The target is adenylate kinase from Bacteroidota: MKIHILGASCAGSTTLGKTLSTRLNIPYFDTDTYFWEKAVVPYTVKREPKLRNQLLKDELNRLENYIVGGSLVSWGEEWKQMFDLAVFLYLPKEIRMERLVQREIERYGNDIYDDPQRHKLFLEFIDWASKYDDRSFTGRNIGIHESWLEGVNCPVIKIEGDTTVAERLRCVIDVVEPI

The starting antibody Fv, with VH and VL each numbered sequentially, is: VH: QVQLVQSGAEVKKPGSSVKVSCKASGYKFTIYLIHWVRQAPGQGLEWIGYIDLFDGETEYNQKFKDKATITADESTNTAYMELSSLRSEDTAVYYCARGGRSFQYWGQGTLVTVSS VL: DIQMTQSPSTLSASVGDRVTITCSASSSITIYHWYQQKPGKAPKLLIYTNSLLFSGVPARFSGSGSGTEFTLTISSLQPDDFATYYCHQSKNDISTFGQGTKVEVK

In silico complex, binder last:
């Protein structure tokens, strides 16, 4: 079973992916691990696209089962055929932005407001994430994800609304046929 | 193939209890939930509750919270539902079902008849 | 709890008819399922997660709708389809069923 989980930032794909990994005993891979180089300040140095594709494919080609969390839209069309199931998570904007702020507080505390560098990064991230629902936005947006999903060669389940991790997991296990 | 096999029909007196079993086979027991559903004669389906076999977490329909107790034994791949303080209105067919959010595979049902 | 109300309660139909059964939810839901039950037998899953056909279910069955209104459609009724049909939702891990719709011979 080969599962791809995607959605907007803070839609919960990482949490669902890790929970499914534990439940099904299937390894989980986060696209962010391969998209970014290791750096003193995380998430600042992008890995070269050819290299990130090679690193992730090297991991996946050894496996009969895997879960990949995160967007693969800009990674190449060959990724559309790598999965047996795609899971699309959509949270309404207001709920998603609330969760994003809560996650930033958990990671950085009051520094998201009080530290000038962290505050600047927080504002930039909020602005970028808020545009997901705008199909004319040049970055990651729902229209780009919808177009990607139309081209995949596997079933797609769309989980909308303010759903818990348990609810989402239970939708996915309805579709999977584990050994 | 997935199978859920339930214990046989029971005839009980008011005030007693009954424990219905549901033995699962053909899949990894701990991946899915076991739900319990009842159907009184001539009536529709009522969800009673579930057990999540991965961690033992249970949830109940508020109507059955003080009536039903759902348990499982992983070593025998068997879920149980105990009904307490039986009354005539508890007369029904009781089903177990395996699933996540939908109920994909069902047991054959266990008729529990409560009469004096 | 979210109440699920089916319409009609009973439907008389002939082989070949298009049959539509409606389910109305007391508040907005995004994921729902449909079951078929014949007398003396356990229910069988037909459609799960809105529109996915369960294994072995013929293509004449389809589900549609959003928000609070959902339909099960049988495009051309067959003799095997005379049964009772239930809708089901499980928002917040609390399941509720509609009261059922009996499809019977006209």
């Amino acid at each position: 079973m080969k599962i791809h989980i995607l959605g907007a930032s803070c839609a919960g794909s990482t949490t669902l992916g890790k929970t499914l990994s534990t439940r099904l005993n299937i390894p989980y891979f986060d696209t962010d691990t391969y998209f970014w180089e290791k750096a003193v300040v995380p998430y600042t140095v992008k890995r070269e696209p050819k290299l990130r594709n090679q690193l992730l494919k090297d991991e996946l080609n050894r496996l009969e089962n895997y879960i990949v969390g995160g967007s693969l839209v800009s990674w190449g069309e060959e990724w559309k055929q790598m999965f047996d199931l795609a899971v699309f998570l959509y949270l309404p904007k207001e709920i998603r932005m609330e969760r994003l702020v809560q996650r930033e507080i958990e990671r950085y505390g009051n520094d998201i407001y009080d530290d000038p560098q962290r505050h600047k990064l927080f504002l930039e991230f909020i602005d970028w994430a808020s545009k997901y629902d705008d199909r004319s936005f040049t970055g990651r947006n729902i229209g780009i994800h919808e177009s990607w999903l139309e081209g995949v060669n596997c079933p797609v389940i769309k989980i909308e609304g303010d759903t818990t991790v348990a609810e989402r997991l239970r939708c996915v296990i309805d579709v999977v046929e584990p050994i | 193939q997935v199978q859920l096999v339930q214990s046989g029909a029971e005839v009980k007196k008011p005030g007693s209890s009954v424990k219905v079993s549901c033995k699962a086979s053909g899949y990894k027991f701990t991946i899915y939930l076991i739900h319990w559903v009842r159907q009184a004669p001539g009536q529709g389906l009522e969800w009673i509750g579930y057990i999540d076999l991965f961690d033992g977490e249970t949830e109940y329909n508020q109507k059955f919270k003080d009536k039903a107790t759902i348990t499982a034994d992983e070593s025998t791949n068997t879920a149980y539902m105990e009904l307490s303080s039986l009354r005539s209105e508890d007369t029904a067919v009781y089903y177990c079902a395996r699933g996540g959010r939908s109920f994909q595979y069902w047991g054959q049902g266990t008729l529990v008849t409560v009469s004096s | 709890d979210i109440q699920m109300t089916q319409s009609p309660s009973t439907l008389s139909a002939s082989v070949g008819d298009r049959v539509t059964i409606t389910c109305s939810a007391s508040s907005s839901i995004t994921i729902y399922h449909w079951y078929q039950q014949k007398p003396g037998k356990a229910p069988k899953l037909l459609i799960y997660t809105n529109s996915l056909l369960f294994s072995g279910v013929p293509a004449r069955f389809s589900g549609s709708g959003s928000g609070t209104e959902f339909t099960l459609t049988i495009s051309s009724l067959q003799p095997d389809d005379f049964a009772t049909y239930y809708c089901h939702q499980s928002k917040n891990d609390i399941s509720t069923f509609g009261q059922g719709t009996k499809v019977e011979v006209k």

All structures and changes in binding described here come from computation, and none has been measured in the lab.

## VH Q104N

In the VH Q104N mutant, predicted recognition of the target is far poorer than in the reference, which for now is the starting design. VH Gln104, in CDR-H3, lies against the target's helical Asp174 and hydrogen-bonds to its backbone. Asparagine offers the same amide on a side chain one methylene shorter, so it may simply fall short. The mutant cannot be placed reliably on the target, however, so that remains an inference.

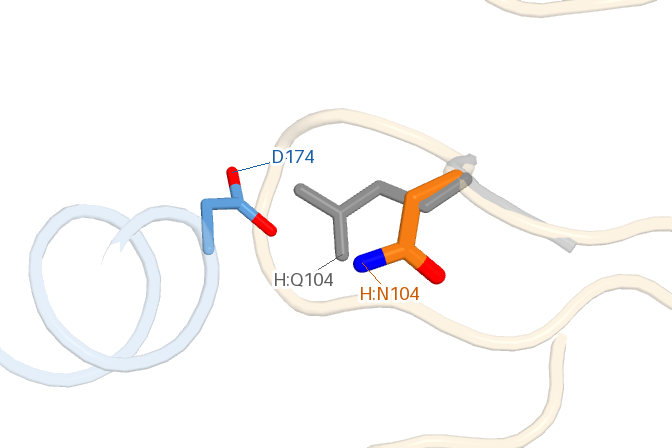
VH Q104N laid onto the reference pose near target Asp174, with the old side chain gray, the new one orange and the target blue. Dashes in these pictures mark polar contacts in a single prediction; a bond that most other predictions lack is treated as absent in the text.

## VL D93N

Relative to the reference, VL D93N is expected to bind worse. VL Asp93, in CDR-L3, has mixed surroundings: it forms a salt bridge with the target's Arg170 but also sits near the like charge of Glu167. Asparagine removes both attraction and repulsion, makes no lasting contact, and the Fv settles in a different pose. The salt bridge seems to be worth more than the repulsion costs, so the aspartate stays.

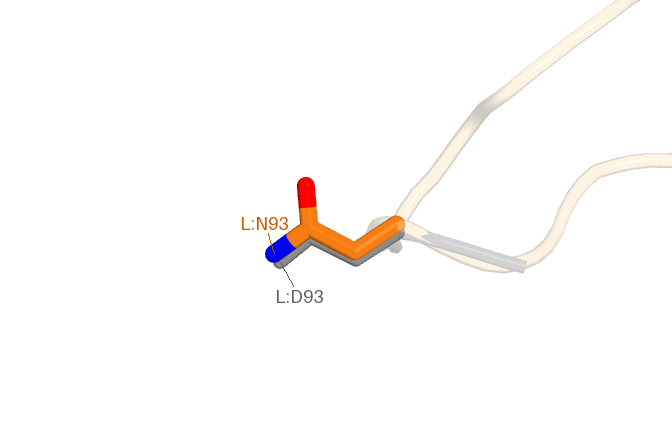
VL D93N, with the old binder laid onto the new pose and no target residue close enough to draw.

## VL T30R

Versus the reference, VL T30R is predicted to bind far worse. VL Thr30, in CDR-L1, rests against Glu160 on a target strand and hydrogen-bonds to its backbone. An arginine beside a glutamate looks attractive on paper, but no trustworthy arrangement of the complex emerges. A short hydroxyl side chain presumably suits this close approach to the backbone in a way that a long, charged one cannot.

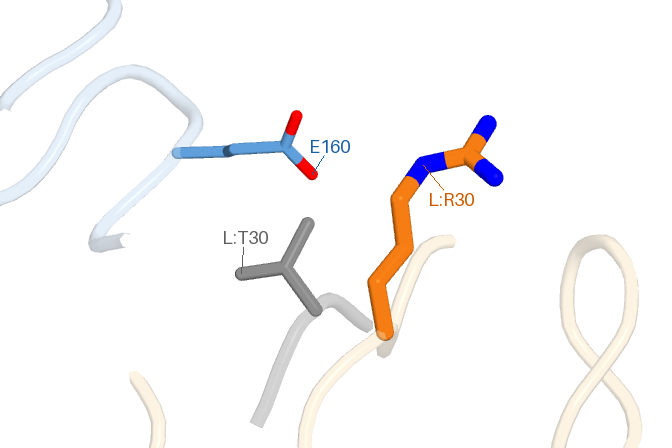
VL T30R laid onto the reference pose, with target Glu160.

## VH F54I

With VH F54I, modelled recognition of the target falls far below that of the reference. VH Phe54, in CDR-H2, lies against Thr22 and Arg23 on a target helix. A flat aromatic ring is a good partner for an arginine side chain, and isoleucine, though still hydrophobic, is branched and has no such face. That may be the problem, although the mutant's placement is too uncertain to tell.

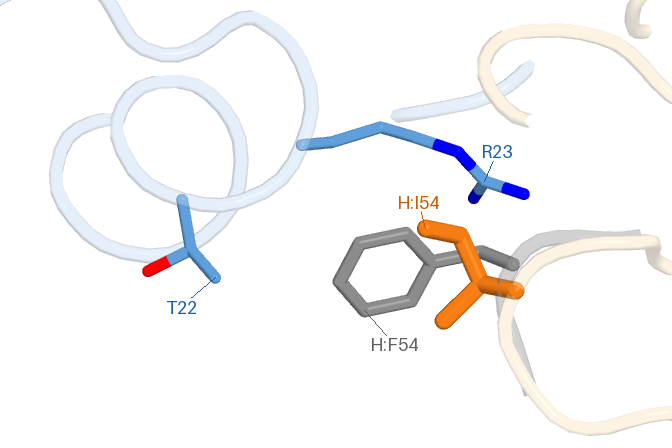
VH F54I, with target Thr22 and Arg23.

## VL F54R

Relative to the reference, VL F54R is predicted to bind better. This position is in CDR-L2, and neither phenylalanine nor arginine keeps any contact with the target. The differences appear on the other chain, where VH Tyr32 gains a hydrogen bond to the backbone of target Ile173 and VH Glu57 gains a salt bridge with target Arg170. The effect looks indirect, and the contacts do not reveal how it arises. This mutant becomes the reference.

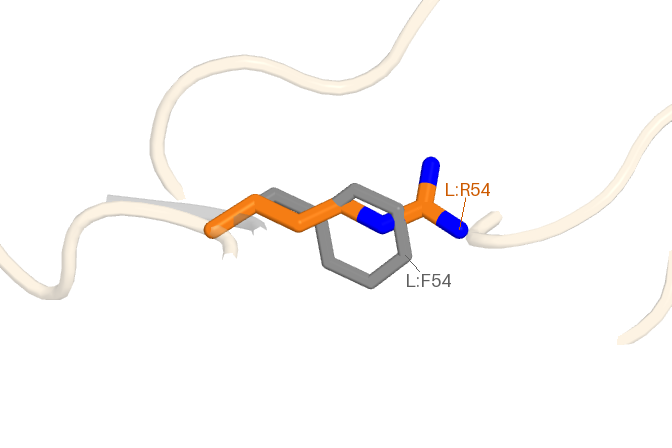
VL F54R, with no target residue near enough to draw.

## VH F103P

Versus the new reference, VH F103P is expected to bind better. Neither side chain engages the target, but the position lies in CDR-H3 between VH Ser102 and VH Gln104, which both hold target Asp174. With proline, VH Gln104 adds a hydrogen bond to the Asp174 side chain and VH Tyr27 comes to rest on target Pro178, while VH Tyr32 loses its bond to the Ile173 backbone. Removing the bulky ring may let the loop settle more favorably. The change is carried forward alongside VL F54R.

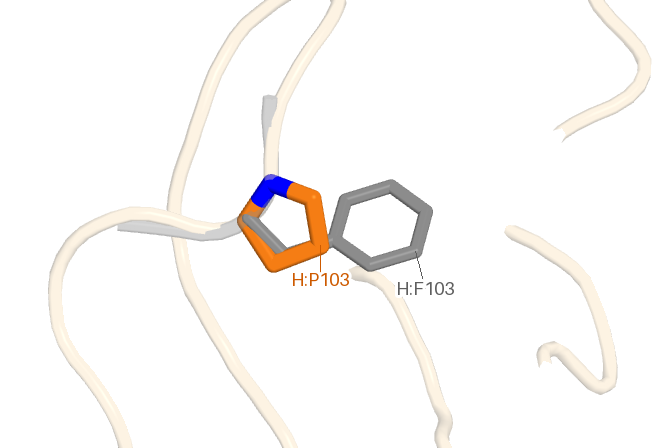
VH F103P, with no target residue within drawing distance.

## VH G26T

In the VH G26T mutant, computed recognition is poorer than in the reference. VH Gly26, in CDR-H1, only grazes Pro178 in the target's C-terminal tail, and threonine makes no persistent contact. So little is lost that the contacts hardly explain the result. Glycine can adopt backbone angles that a beta-branched residue resists, and the loop may depend on that freedom.

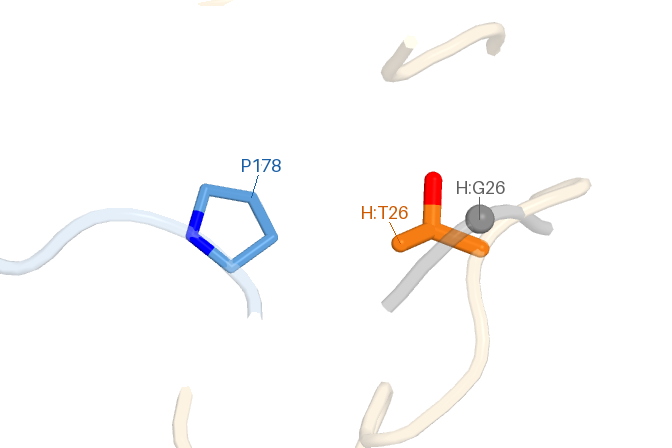
VH G26T, with target Pro178.

## VH E57Y

Relative to the reference, VH E57Y is modelled to bind worse. VH Glu57, in CDR-H2, forms a salt bridge with target Arg170, and tyrosine puts no stable contact in its place. CDR-H1 also adjusts, with target Pro178 now resting against VH Ile31 and VH Tyr32 instead of VH Tyr27. Either the missing charge or the added bulk could be responsible, and this mutant alone cannot separate them.

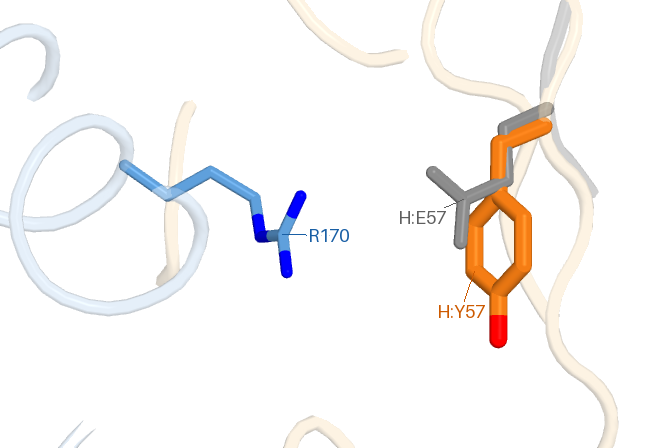
VH E57Y, with target Arg170.

## VH P103L

Versus the reference, VH P103L is predicted to bind about equally well. Leucine, like proline, stays clear of the target. VH Gln104 gives up its hydrogen bond to the side chain of target Asp174 at no evident cost. This suggests that the earlier gain owes more to replacing phenylalanine with something smaller than to proline's rigidity or to that bond. The reference keeps proline.

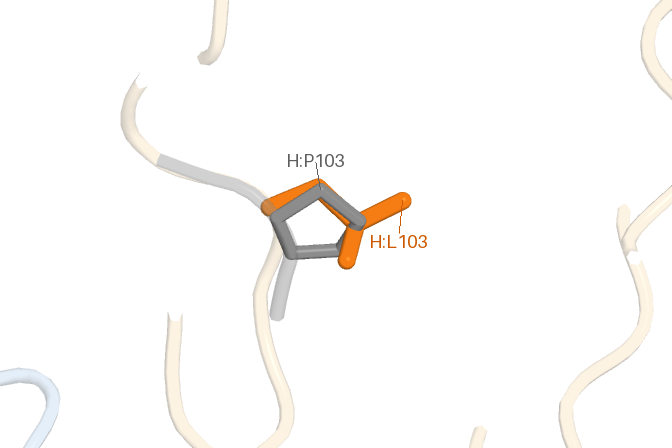
VH P103L, with no target residue close enough to show.

## VH S102K

With VH S102K, predicted recognition is far poorer than with the reference. VH Ser102, in CDR-H3, hydrogen-bonds to target Asp174 through both its backbone and its hydroxyl. Lysine looks good locally: it keeps the backbone interaction, lies against Asp174, bonds to its backbone and forms a salt bridge with it. VL Asp93 also gains packing against target Arg170.

The neighbors lose out, though. VH Arg101 drops its backbone-to-backbone hydrogen bond with Arg170, and VH Gln104 no longer packs against Asp174 or bonds to its side chain. The long lysine probably disturbs the fit of the whole loop, and a new salt bridge does not make up for that.

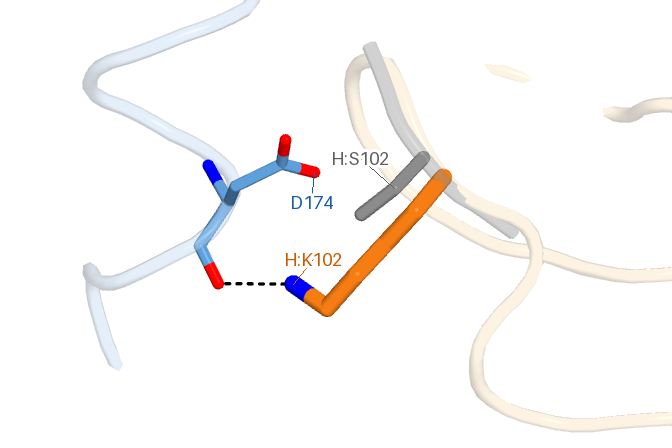
VH S102K, with target Asp174.

## VH E57S

Relative to the reference, VH E57S is expected to bind about the same. Serine only brushes target Arg170, so the glutamate's salt bridge appears dispensable, perhaps because VH Asp52 and VL Asp93 already pair with that arginine. The tyrosine result at this position is therefore more plausibly a matter of bulk than of lost charge. Glutamate remains in the reference.

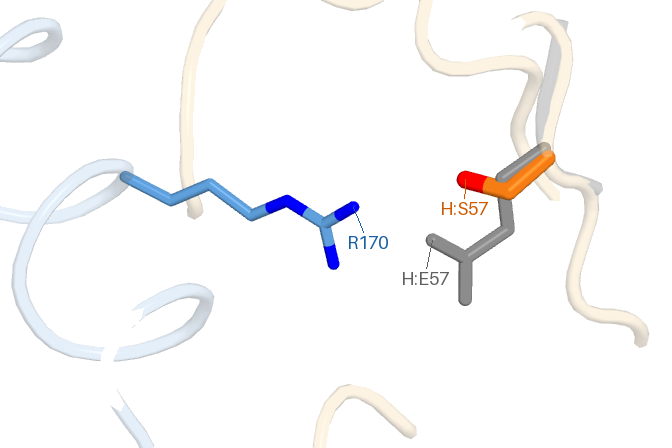
VH E57S, with target Arg170.

## VH R98L

Versus the reference, VH R98L is modelled to bind far worse. VH Arg98, at the base of CDR-H3, makes only glancing contact with target Pro178, yet the leucine mutant has no dependable position on the target. So slight a contact cannot account for this. An arginine here often supports the conformation of CDR-H3 in antibodies, so its role may be structural.

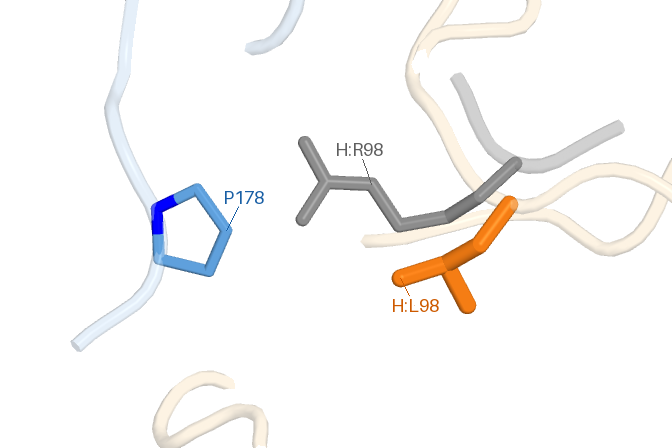
VH R98L, with target Pro178.

## VH F54E

In the VH F54E mutant, expected recognition is far poorer than in the reference. VH Phe54 lies against target Arg23, and glutamate could in principle pair with that charge, but the complex cannot be modelled with confidence. Taken with the isoleucine mutant, this suggests that the aromatic ring itself matters, since neither an aliphatic side chain nor an opposite charge replaces it.

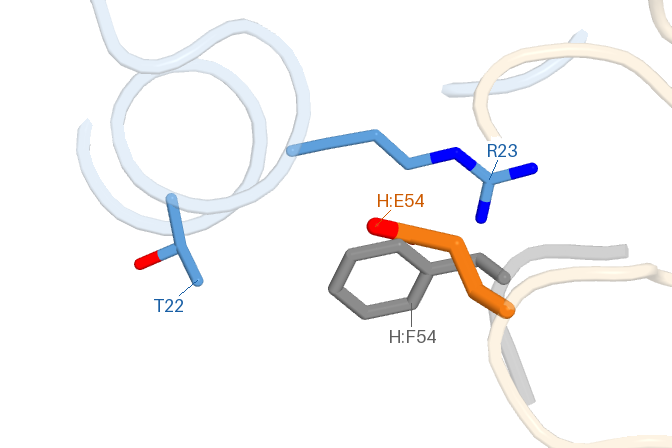
VH F54E laid onto the reference pose, with target Thr22 and Arg23.

## VH L33K

Relative to the reference, VH L33K is predicted to bind far worse. VH Leu33, in CDR-H1, packs against target Arg170, and with lysine no convincing binding mode is found. The likely reason is that a positive charge now sits beside the arginine, where there had been a nonpolar surface for it to rest on.

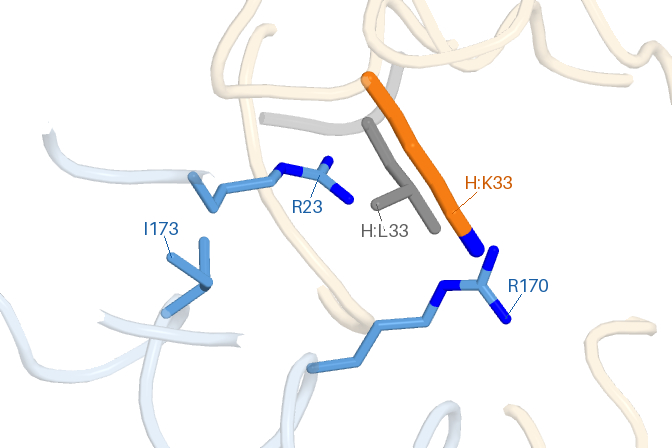
VH L33K, with target Arg23, Arg170 and Ile173.

## What the target wants

The best design overall carries VL F54R + VH F103P. It is predicted to bind better than the start, with moderate confidence in the modelled interface.

Its sequences are: VH: QVQLVQSGAEVKKPGSSVKVSCKASGYKFTIYLIHWVRQAPGQGLEWIGYIDLFDGETEYNQKFKDKATITADESTNTAYMELSSLRSEDTAVYYCARGGRSPQYWGQGTLVTVSS VL: DIQMTQSPSTLSASVGDRVTITCSASSSITIYHWYQQKPGKAPKLLIYTNSLLRSGVPARFSGSGSGTEFTLTISSLQPDDFATYYCHQSKNDISTFGQGTKVEVK

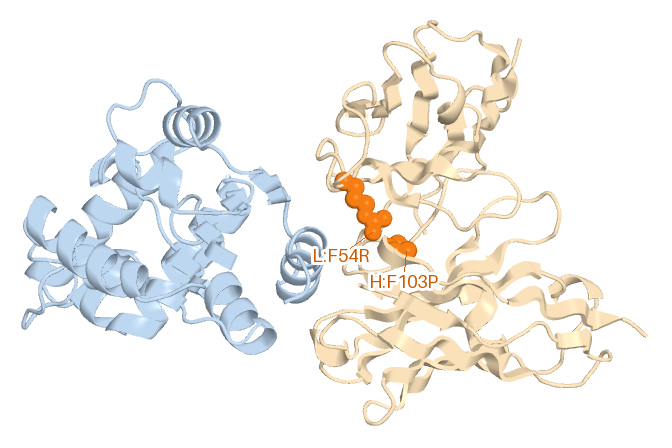
The final complex, with the target pale blue, the binder pale orange and the side chains that differ from the start as orange spheres.

The predictions favor a binder built around the target helix bearing Glu167, Arg170 and Asp174. Arg170 is best met by nonpolar VH Leu33 and acidic VL Asp93, with VH Tyr50 and VH Asp52 also contributing contacts, though those two are untested. VH Arg101, also untested, pairs with Glu167. Asp174 prefers a small hydroxyl at VH 102 and the full reach of glutamine at VH 104. On the flanks, target Arg23 favors an aromatic ring at VH 54, and the Glu160 backbone a short polar residue at VL 30.

Away from the main contacts, the predictions favor keeping VH Gly26 and VH Arg98, with arginine at VL 54 and proline or leucine at VH 103. VH 57 accepts glutamate or serine. They argue against bulk at VH 57, a positive charge at VH 33, and trading a well-fitted neutral side chain for a charged one merely because an opposite charge lies nearby on the target.